User: The target is an ArsR family transcriptional regulator from Actinomycetes.

Target sequence: MAPVADLHTVLQALADPVRLEMVRRLAAGGDGPVRCSALYDGVSKSTASHHFKTLREAGITRRSYVDGVVHHTLRRDELEEALPGVVTSIVTALD

Starting nanobody, numbered sequentially along the chain: QVQLVESGGGSVQAGGSLRLSCAASGVESIIFLMGWFRQAPGKQREFVAAILRNGDITYYADSVKGRFTITRDNAKNTMYLQMDSLKPEDTAVYYCNAYVLTASRGFSFYWGQGTQVTVSS

Backbone model:
């Protein structure tokens, strides 16, 4: 599992409307894993896979499998530890 | 359209001080974060400092901690970088940037054109 990236890398990972919407839906869904297909609309599966890879490599999300189905989780506590206030403020501004 | 204008660059001897300003205009939404990057000749652009909109949360590169102070005047949409105890290795073009939440619920980075800081030994 990748470490949380530096501030600039995390902000660049969130500077895309598809990735920002993925994070918004993860934040709204509570702390549990969310099915991959519930996190995007209007883009291809391969495009969504690339976006999730960007989020995982920035340390924003982690991937898991529940009964063989890909799920994602927002790494809230780790993000707040590494970059206090950043992701929390972004998520709040989206509400 | 968001525009960022840096000012305050110049030449100073080592040990001296400069204060950079970055004024944002054309902003119709939230400037979530403002920051400074710098680029020396032949080097990649590197992070210097950043400040969130509430002003209480700041970030600094290790190389500038204790010497540089970032502040923000929300009423003027302006950010400041106080640079004390300057060293020749601080010589670079300094760029301000802003991370802006647009009305369409997207985020964008915006960059200034840069201001030169030269520190002579």
């Amino acid at each position: 599992m990748a470490p949380v990236a530096d501030l600039h890398t995390v902000l660049q990972a969130l500077a895309d409307p598809v990735r920002l919407e993925m994070v918004r839906r993860l934040a709204a869904g509570g702390d549990g894993p969310v099915r991959c297909s519930a996190l995007y609309d209007g883009v291809s599966k391969s495009t969504a896979s690339h976006h999730f890879k960007t989020l995982r490599e920035a340390g924003i999300t982690r991937r898991s499998y529940v009964d063989g189905v890909v799920h994602h989780t927002l790494r809230r506590d780790e993000l707040e530890e590494a970059l206090p206030g950043v992701v929390t403020s972004i998520v709040t501004a989206l509400d | 359209q968001v525009q960022l204008v840096e000012s305050g660059g110049g030449s100073v001897q080592a040990g001296g001080s400069l204060r950079l300003s970055c004024a944002a205009s054309g902003v119709e939404s939230i400037i979530f974060l403002m920051g400074w990057f710098r680029q020396a000749p032949g080097k990649q652009r590197e992070f210097v400092a950043a400040i969130l909109r509430n002003g209480d949360i700041t970030y600094y590169a290790d190389s500038v901690k204790g010497r540089f102070t970032i502040t923000r005047d929300n009423a003027k949409n302006t950010m400041y970088l106080q640079m004390d105890s300057l060293k020749p290795e601080d010589t670079a073009v300094y760029y301000c940037n802003a991370y802006v939440l647009t009305a369409s619920r997207g985020f964008s980075f915006y960059w200034g054109q840069g201001t030169q800081v030269t520190v002579s030994s």

The structures and binding effects discussed here are computed estimates, not measurements.

The first trial combines F32Y, Y59D and F107L. The binder's Phe32 rests on target Val86, Ser89 and Ile90, and Phe107 on Leu20 and Ile90. Tyr59 lies against Leu7, Leu83, Pro84 and Val86 and hydrogen-bonds to the Pro84 backbone. What happens?

Model: The combination is predicted to be strongly deleterious, with no reliable binding pose. A charged aspartate probably suits the nonpolar patch under Tyr59 poorly, though this trial cannot separate the three mutations.

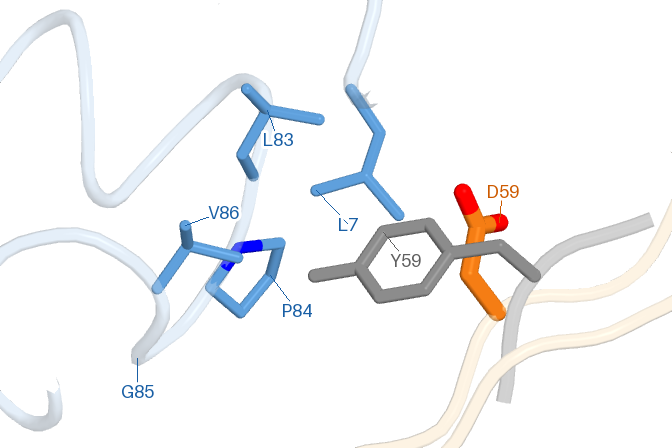
Y59D near target Leu7, Leu83, Pro84 and Val86, with the old side chain gray, the new one orange and target residues blue. Only one of the repeated predictions is pictured each time, with dashes for its possible hydrogen bonds; a bond that most other predictions lack is treated as absent in the text.

User: What about S104A? This CDR3 serine has no stable contact with the target.

Model: It is predicted to be neutral. Alanine makes no lasting contact either, so the hydroxyl seems dispensable. The parent sequence stays.

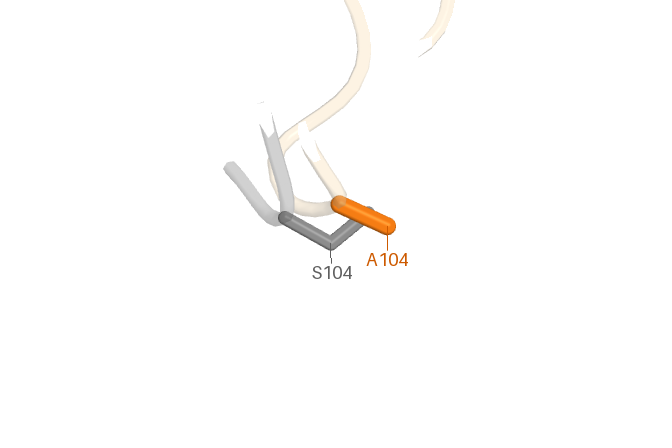
S104A, with no target residue close enough to draw.

User: Next come F32V, Y99G and F109G. Besides Phe32, these replace Tyr99, which touches target Leu11, Ala15 and Ile90 and hydrogen-bonds to the Leu14 backbone, and Phe109, which covers His8, Leu11 and Gln12.

Model: Predicted affinity falls sharply, and the complex has no dependable arrangement. Removing three rings at once probably strips away too much packing surface.

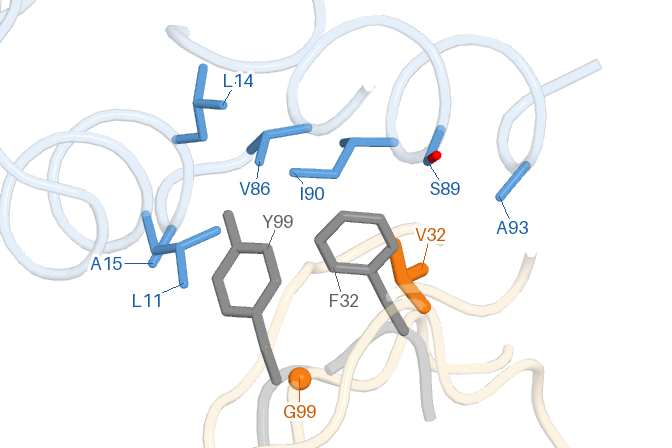
F32V and Y99G near target Leu11, Ala15, Val86 and Ile90.

User: And I57V, Y99R and F109L? That changes the same two CDR3 rings, plus Ile57, which leans on target Pro84.

Model: These too are predicted to be strongly deleterious, leaving the pose uncertain. Arginine may put a charge against the nonpolar Leu11 and Ile90, but the other mutations could contribute.

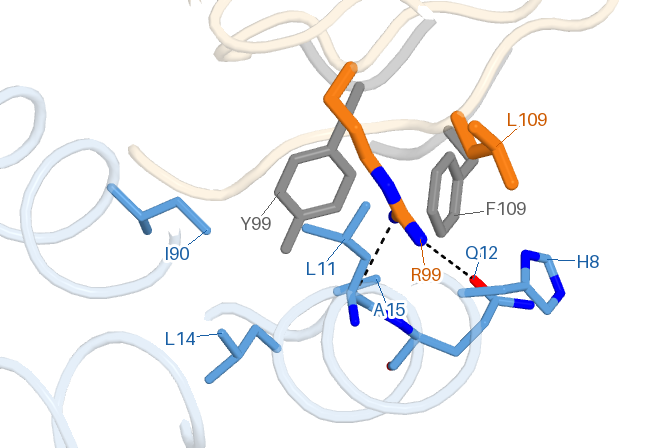
Y99R and F109L near target His8, Leu11, Gln12 and Ile90.

User: How do L52N, R105K and F109G fare? Leu52 sits on target Gly85 and Val86, and Phe109 on His8, Leu11 and Gln12. Arg105 hydrogen-bonds to the Leu94 backbone, near the similarly charged Arg24.

Model: Predicted affinity drops steeply, with no convincing pose. A polar residue against Val86 and a gap over His8 are both plausible causes.

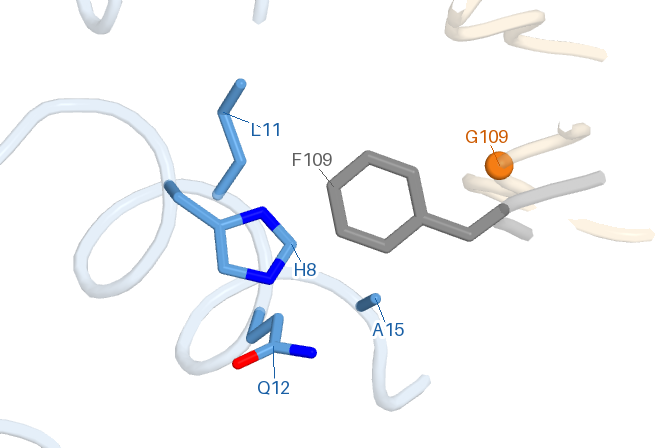
F109G near target His8, Leu11, Gln12 and Ala15.

User: What does F107L do alone, replacing the ring against target Leu20 and Ile90?

Model: It is predicted to be strongly beneficial and enters the parent sequence. Leu107 settles against Leu14 and Ala15 instead. The binder's Tyr99 leaves Ile90 and gains hydrogen bonds to His8 and Gln12, while Phe109 loses Leu11. The smaller side chain seems to let CDR3 seat better. This also suggests that the first trial's loss comes from F32Y, Y59D or both.

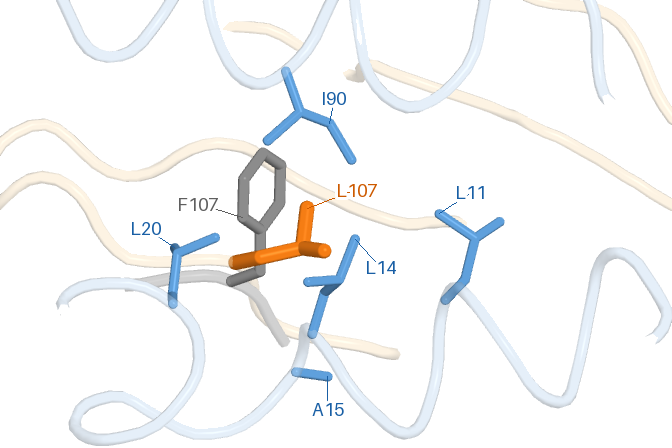
F107L near target Leu14, Ala15, Leu20 and Ile90.

User: Then F109E? Phe109 now rests only on target His8.

Model: The mutation is predicted to be neutral and is not kept. Glutamate gives up the His8 packing and hydrogen-bonds to Gln12, apparently an even trade at this polar spot.

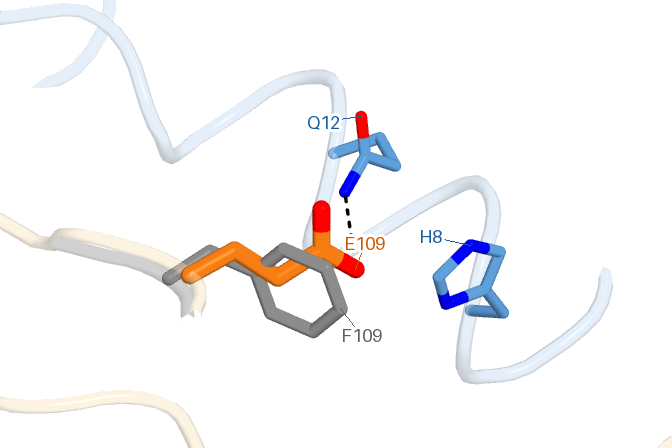
F109E near target His8 and Gln12.

User: What about T102I, at a CDR3 threonine with no lasting target contact?

Model: Predicted affinity falls. Isoleucine finds no steady partner either, but the binder's Arg105 loses its hydrogen bond and packing with target Leu94 and moves away from Arg24. Thr102 may help shape the loop that places Arg105.

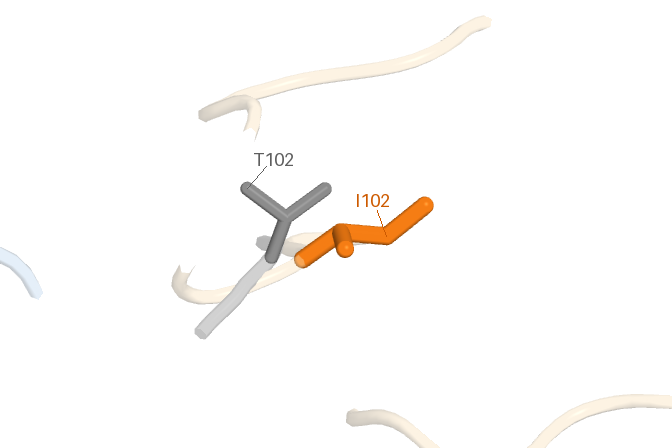
T102I, with no target residue near enough to show.

User: And R53F? Arg53, in CDR2, also has no consistent target contact.

Model: It is predicted to be beneficial and joins the parent sequence. Phe53 makes no stable contact, and the binder's Tyr59 even loses its packing on target Pro84, so the contacts do not explain the gain.

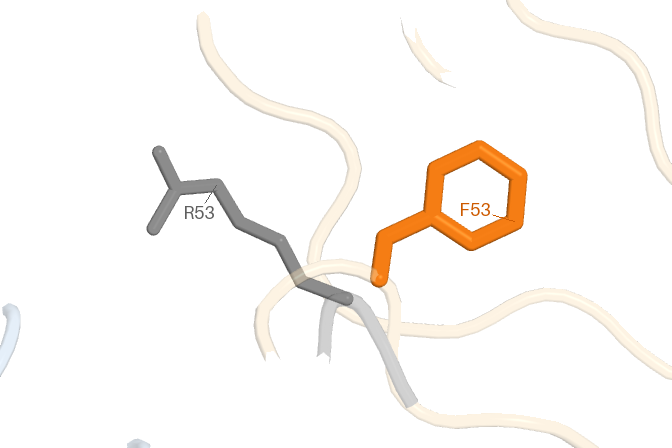
R53F, with no target residue within drawing range.

User: Next are F32L, I57L and L101W. Phe32 still covers target Val86, Ser89 and Ile90, while Ile57 only grazes Pro84 and Gly85, and Leu101 brushes Ala93.

Model: Together they are predicted to be strongly deleterious, and no clear pose emerges. Tryptophan may be too bulky beside Ala93, although either new leucine could also fit poorly.

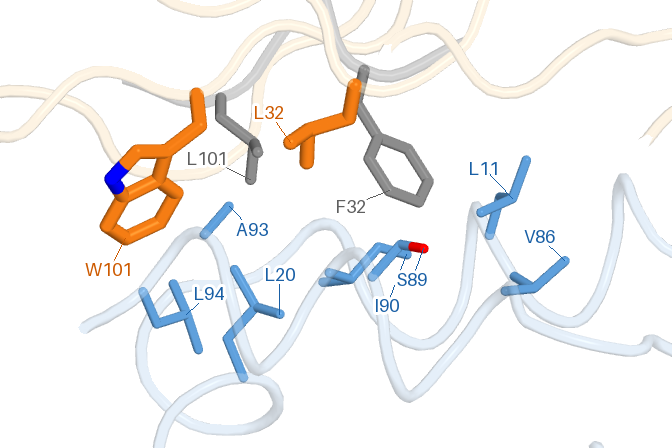
F32L and L101W near target Val86, Ser89, Ile90 and Ala93.

User: What about L33K, L52M and L107T? Leu33 touches target Leu7 and Leu11, Leu52 touches Gly85, and Leu107 touches Leu14 and Ala15.

Model: There is a large fall in predicted affinity, without a trustworthy pose. Lysine and threonine bring charge and polarity to nonpolar surfaces, a likely cost that cannot be pinned on either one.

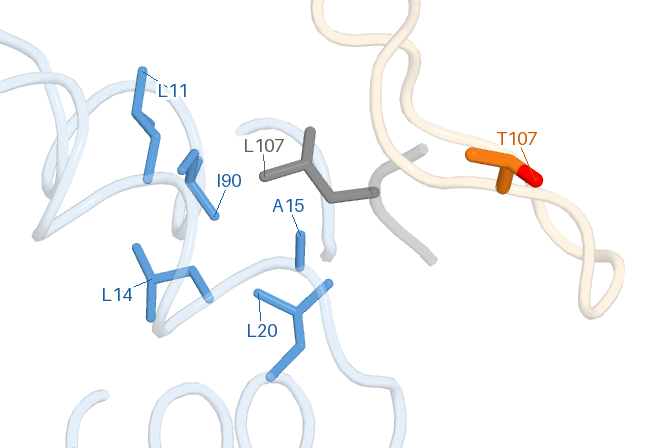
L107T, overlaid on the parent's pose, near target Leu14, Ala15 and Leu20.

User: Now R105I, G106R and L107Y. Arg105 packs against and hydrogen-bonds to target Leu94, near Arg24. Gly106 skims Leu20, and Leu107 sits on Leu14 and Ala15.

Model: This set is predicted to be deleterious. Ile105 lets go of Leu94 and just reaches Leu20, while Arg106 meets Pro17. Tyr107 lies on Leu20 and Ile90, hydrogen-bonding to the Ile90 backbone. The binder's Tyr99 returns to Ile90 and trades its His8 and Gln12 bonds for one to the Leu11 backbone. A ring at 107 may restore the less favorable starting arrangement, though losing Leu94 could matter too.

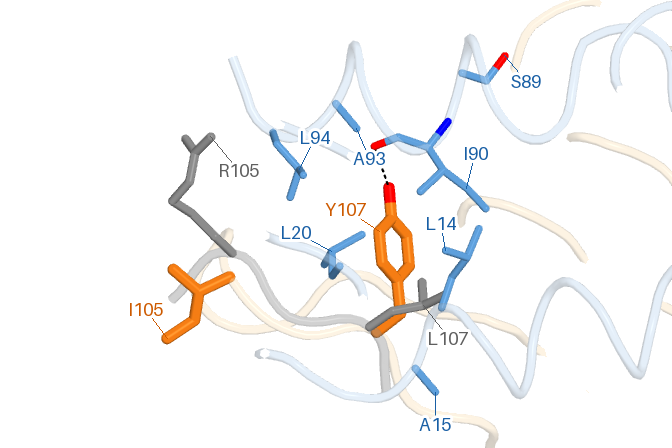
L107Y and R105I near target Leu20, Ile90 and Leu94.

User: What does Y99F do? Tyr99 currently rests on target Leu11 and hydrogen-bonds to His8 and Gln12.

Model: Predicted affinity falls. Phe99 packs against Leu11, Ala15 and Ile90 but has no hydroxyl for those bonds. The binder's Phe32 shifts from Val86 to Ala93, and Arg105 loses its Leu94 hydrogen bond. In this setting, the added packing apparently fails to repay the lost polar contacts.

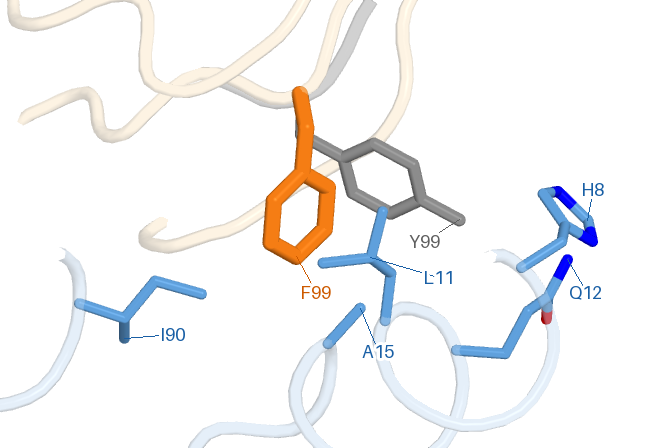
Y99F near target His8, Leu11, Gln12, Ala15 and Ile90.

User: And F32I, Y99F and F109E together? Phe32 covers target Val86, Ser89 and Ile90, Tyr99 touches Leu11 and bonds to His8 and Gln12, and Phe109 lies on His8.

Model: The combination is predicted to be beneficial, and all three enter the parent sequence. Ile32 touches only Ile90. Phe99 packs against His8, Leu11, Gln12 and Ala15, while Glu109 hydrogen-bonds to His8 and Gln12. The binder's Leu52, Tyr59 and Leu101 gain packing on Val86, Pro84 and Ala93, respectively.

Glu109 seems to take over the job of the Tyr99 hydroxyl, which could explain why a deleterious mutation and a neutral one work together. F32I's share is unknown.

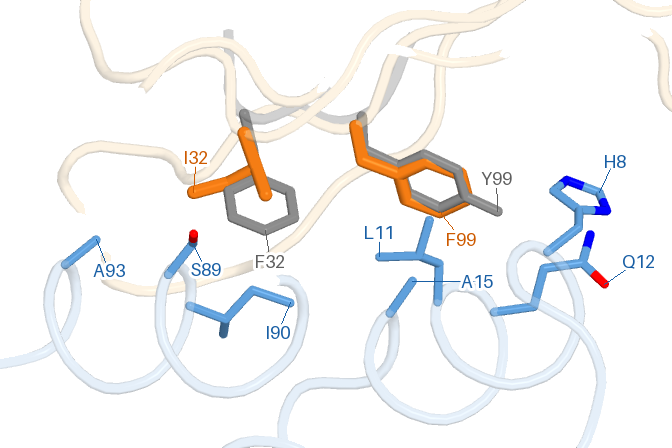
Y99F and F32I near target His8, Leu11, Gln12 and Ile90.

User: What about Y59R? Tyr59 spans target Leu7, Leu83, Pro84 and Val86, with its hydrogen bond to the Pro84 backbone.

Model: It is predicted to be deleterious. Arginine keeps Leu7 and Leu83 and bonds to the Ala82 backbone, but loses Pro84 and Val86. Its slender chain probably covers this patch less well than a ring.

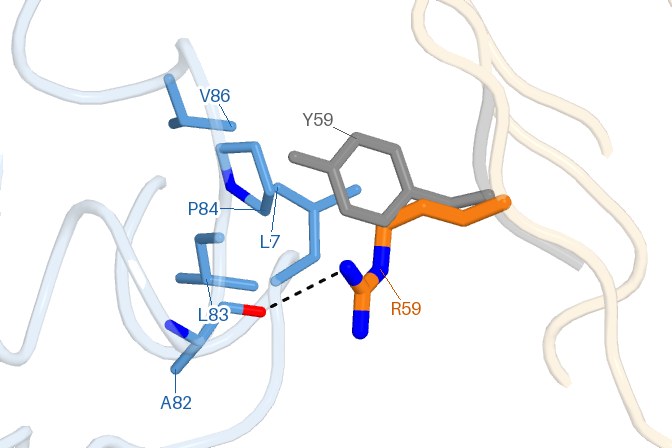
Y59R near target Leu7, Ala82, Leu83, Pro84 and Val86.

User: And Y59L, replacing the same tyrosine?

Model: Predicted affinity falls sharply. Leucine reaches only target Leu83 and makes no hydrogen bond. Elsewhere in the binder, Glu109 gains packing on His8 and Phe99 loses Gln12. Hydrophobicity alone seems insufficient at 59, where reach and a hydrogen-bond donor probably both count.

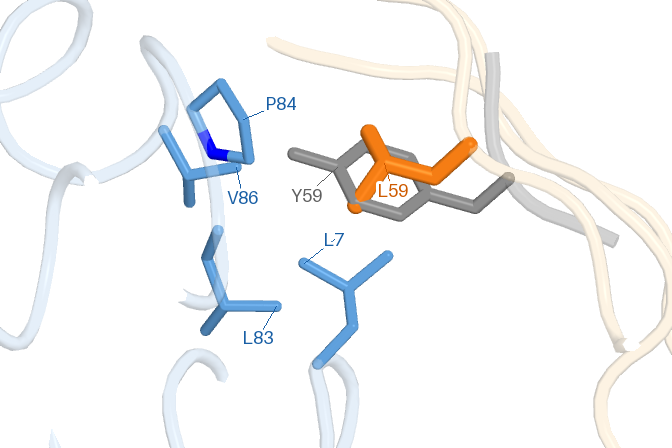
Y59L near target Leu7, Leu83, Pro84 and Val86.

User: How about L52I, Y59F and L107V? Alongside Tyr59, these change Leu52, on target Gly85 and Val86, and Leu107, on Leu14 and Ala15.

Model: They are predicted to be strongly deleterious. Ile52 and Phe59 keep the same packing partners, but the Pro84 hydrogen bond disappears, and Val107 touches Leu20 in place of Leu14 and Ala15. The missing hydroxyl and the shorter side chain at 107 are both suspects.

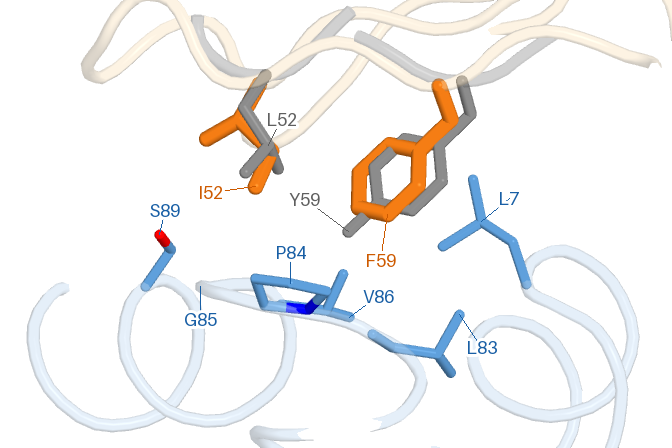
Y59F and L52I near target Leu7, Leu83, Pro84, Gly85 and Val86.

User: What does L107M do to that contact with target Leu14 and Ala15?

Model: It is predicted to be neutral, so leucine stays. Methionine keeps both partners and adds Leu11 and Ile90. A flexible nonpolar chain seems to fit, but the extra contacts bring no predicted gain.

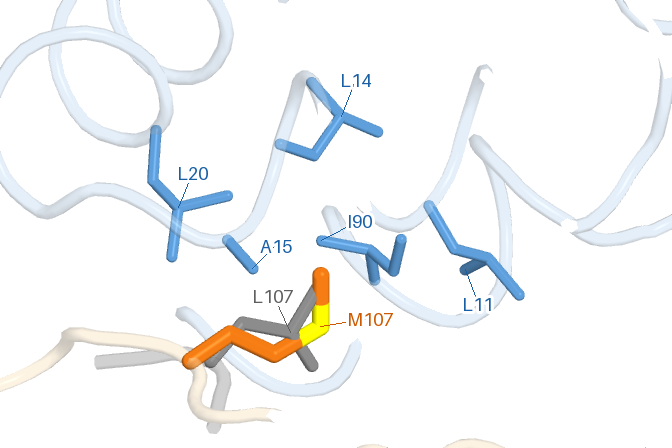
L107M near target Leu11, Leu14, Ala15 and Ile90.

User: Which design is best overall?

Model: The one carrying F32I, R53F, Y99F, F107L and F109E. Its predicted affinity is far above the starting nanobody's, and its interface is modelled with confidence.

Final sequence: QVQLVESGGGSVQAGGSLRLSCAASGVESIIILMGWFRQAPGKQREFVAAILFNGDITYYADSVKGRFTITRDNAKNTMYLQMDSLKPEDTAVYYCNAFVLTASRGLSEYWGQGTQVTVSS

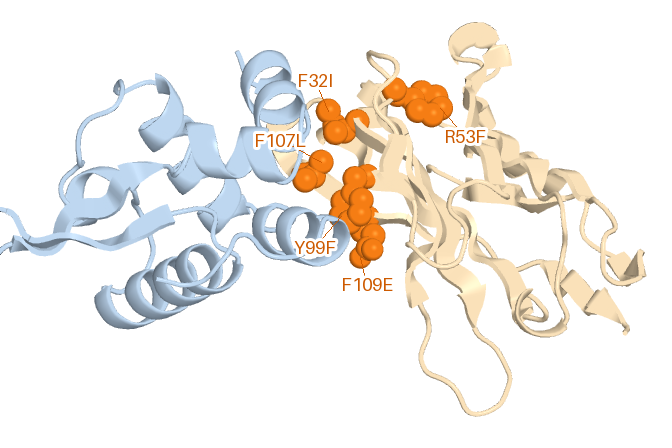
The final complex, with the target pale blue, the binder pale orange and side chains that differ from the start as orange spheres.

User: What does this target want from a binder?

Model: The predictions favor broad nonpolar packing with a few well-placed hydrogen bonds. At binder position 59 they favor tyrosine, which spans target Leu7, Leu83, Pro84 and Val86 and bonds to the Pro84 backbone. At 107 they favor leucine or methionine against Leu14 and Ala15. Target His8 and Gln12 appear to want a polar partner, either Tyr99 or, in the best design, Glu109 with Phe99 packing alongside.

Nonpolar binder residues complete the modelled interface: Ile32 on Ile90, Leu33 and Phe47 on Leu7, Leu52 on Val86, Ile57 on Pro84, Leu101 on Ala93, and Phe37 and Trp111 on His8. Asn54 bonds to Ser89 and Arg105 to the Leu94 backbone, though these individual roles are less well tested. Away from direct contact, Thr102 and Phe53 are favored.

The predictions argue against replacing Tyr59, putting a ring at 107, and removing the Tyr99 hydroxyl without another partner for His8 and Gln12. Glycine in place of packing rings and charges against the nonpolar patches also look unfavorable, although that evidence comes mostly from combined mutations.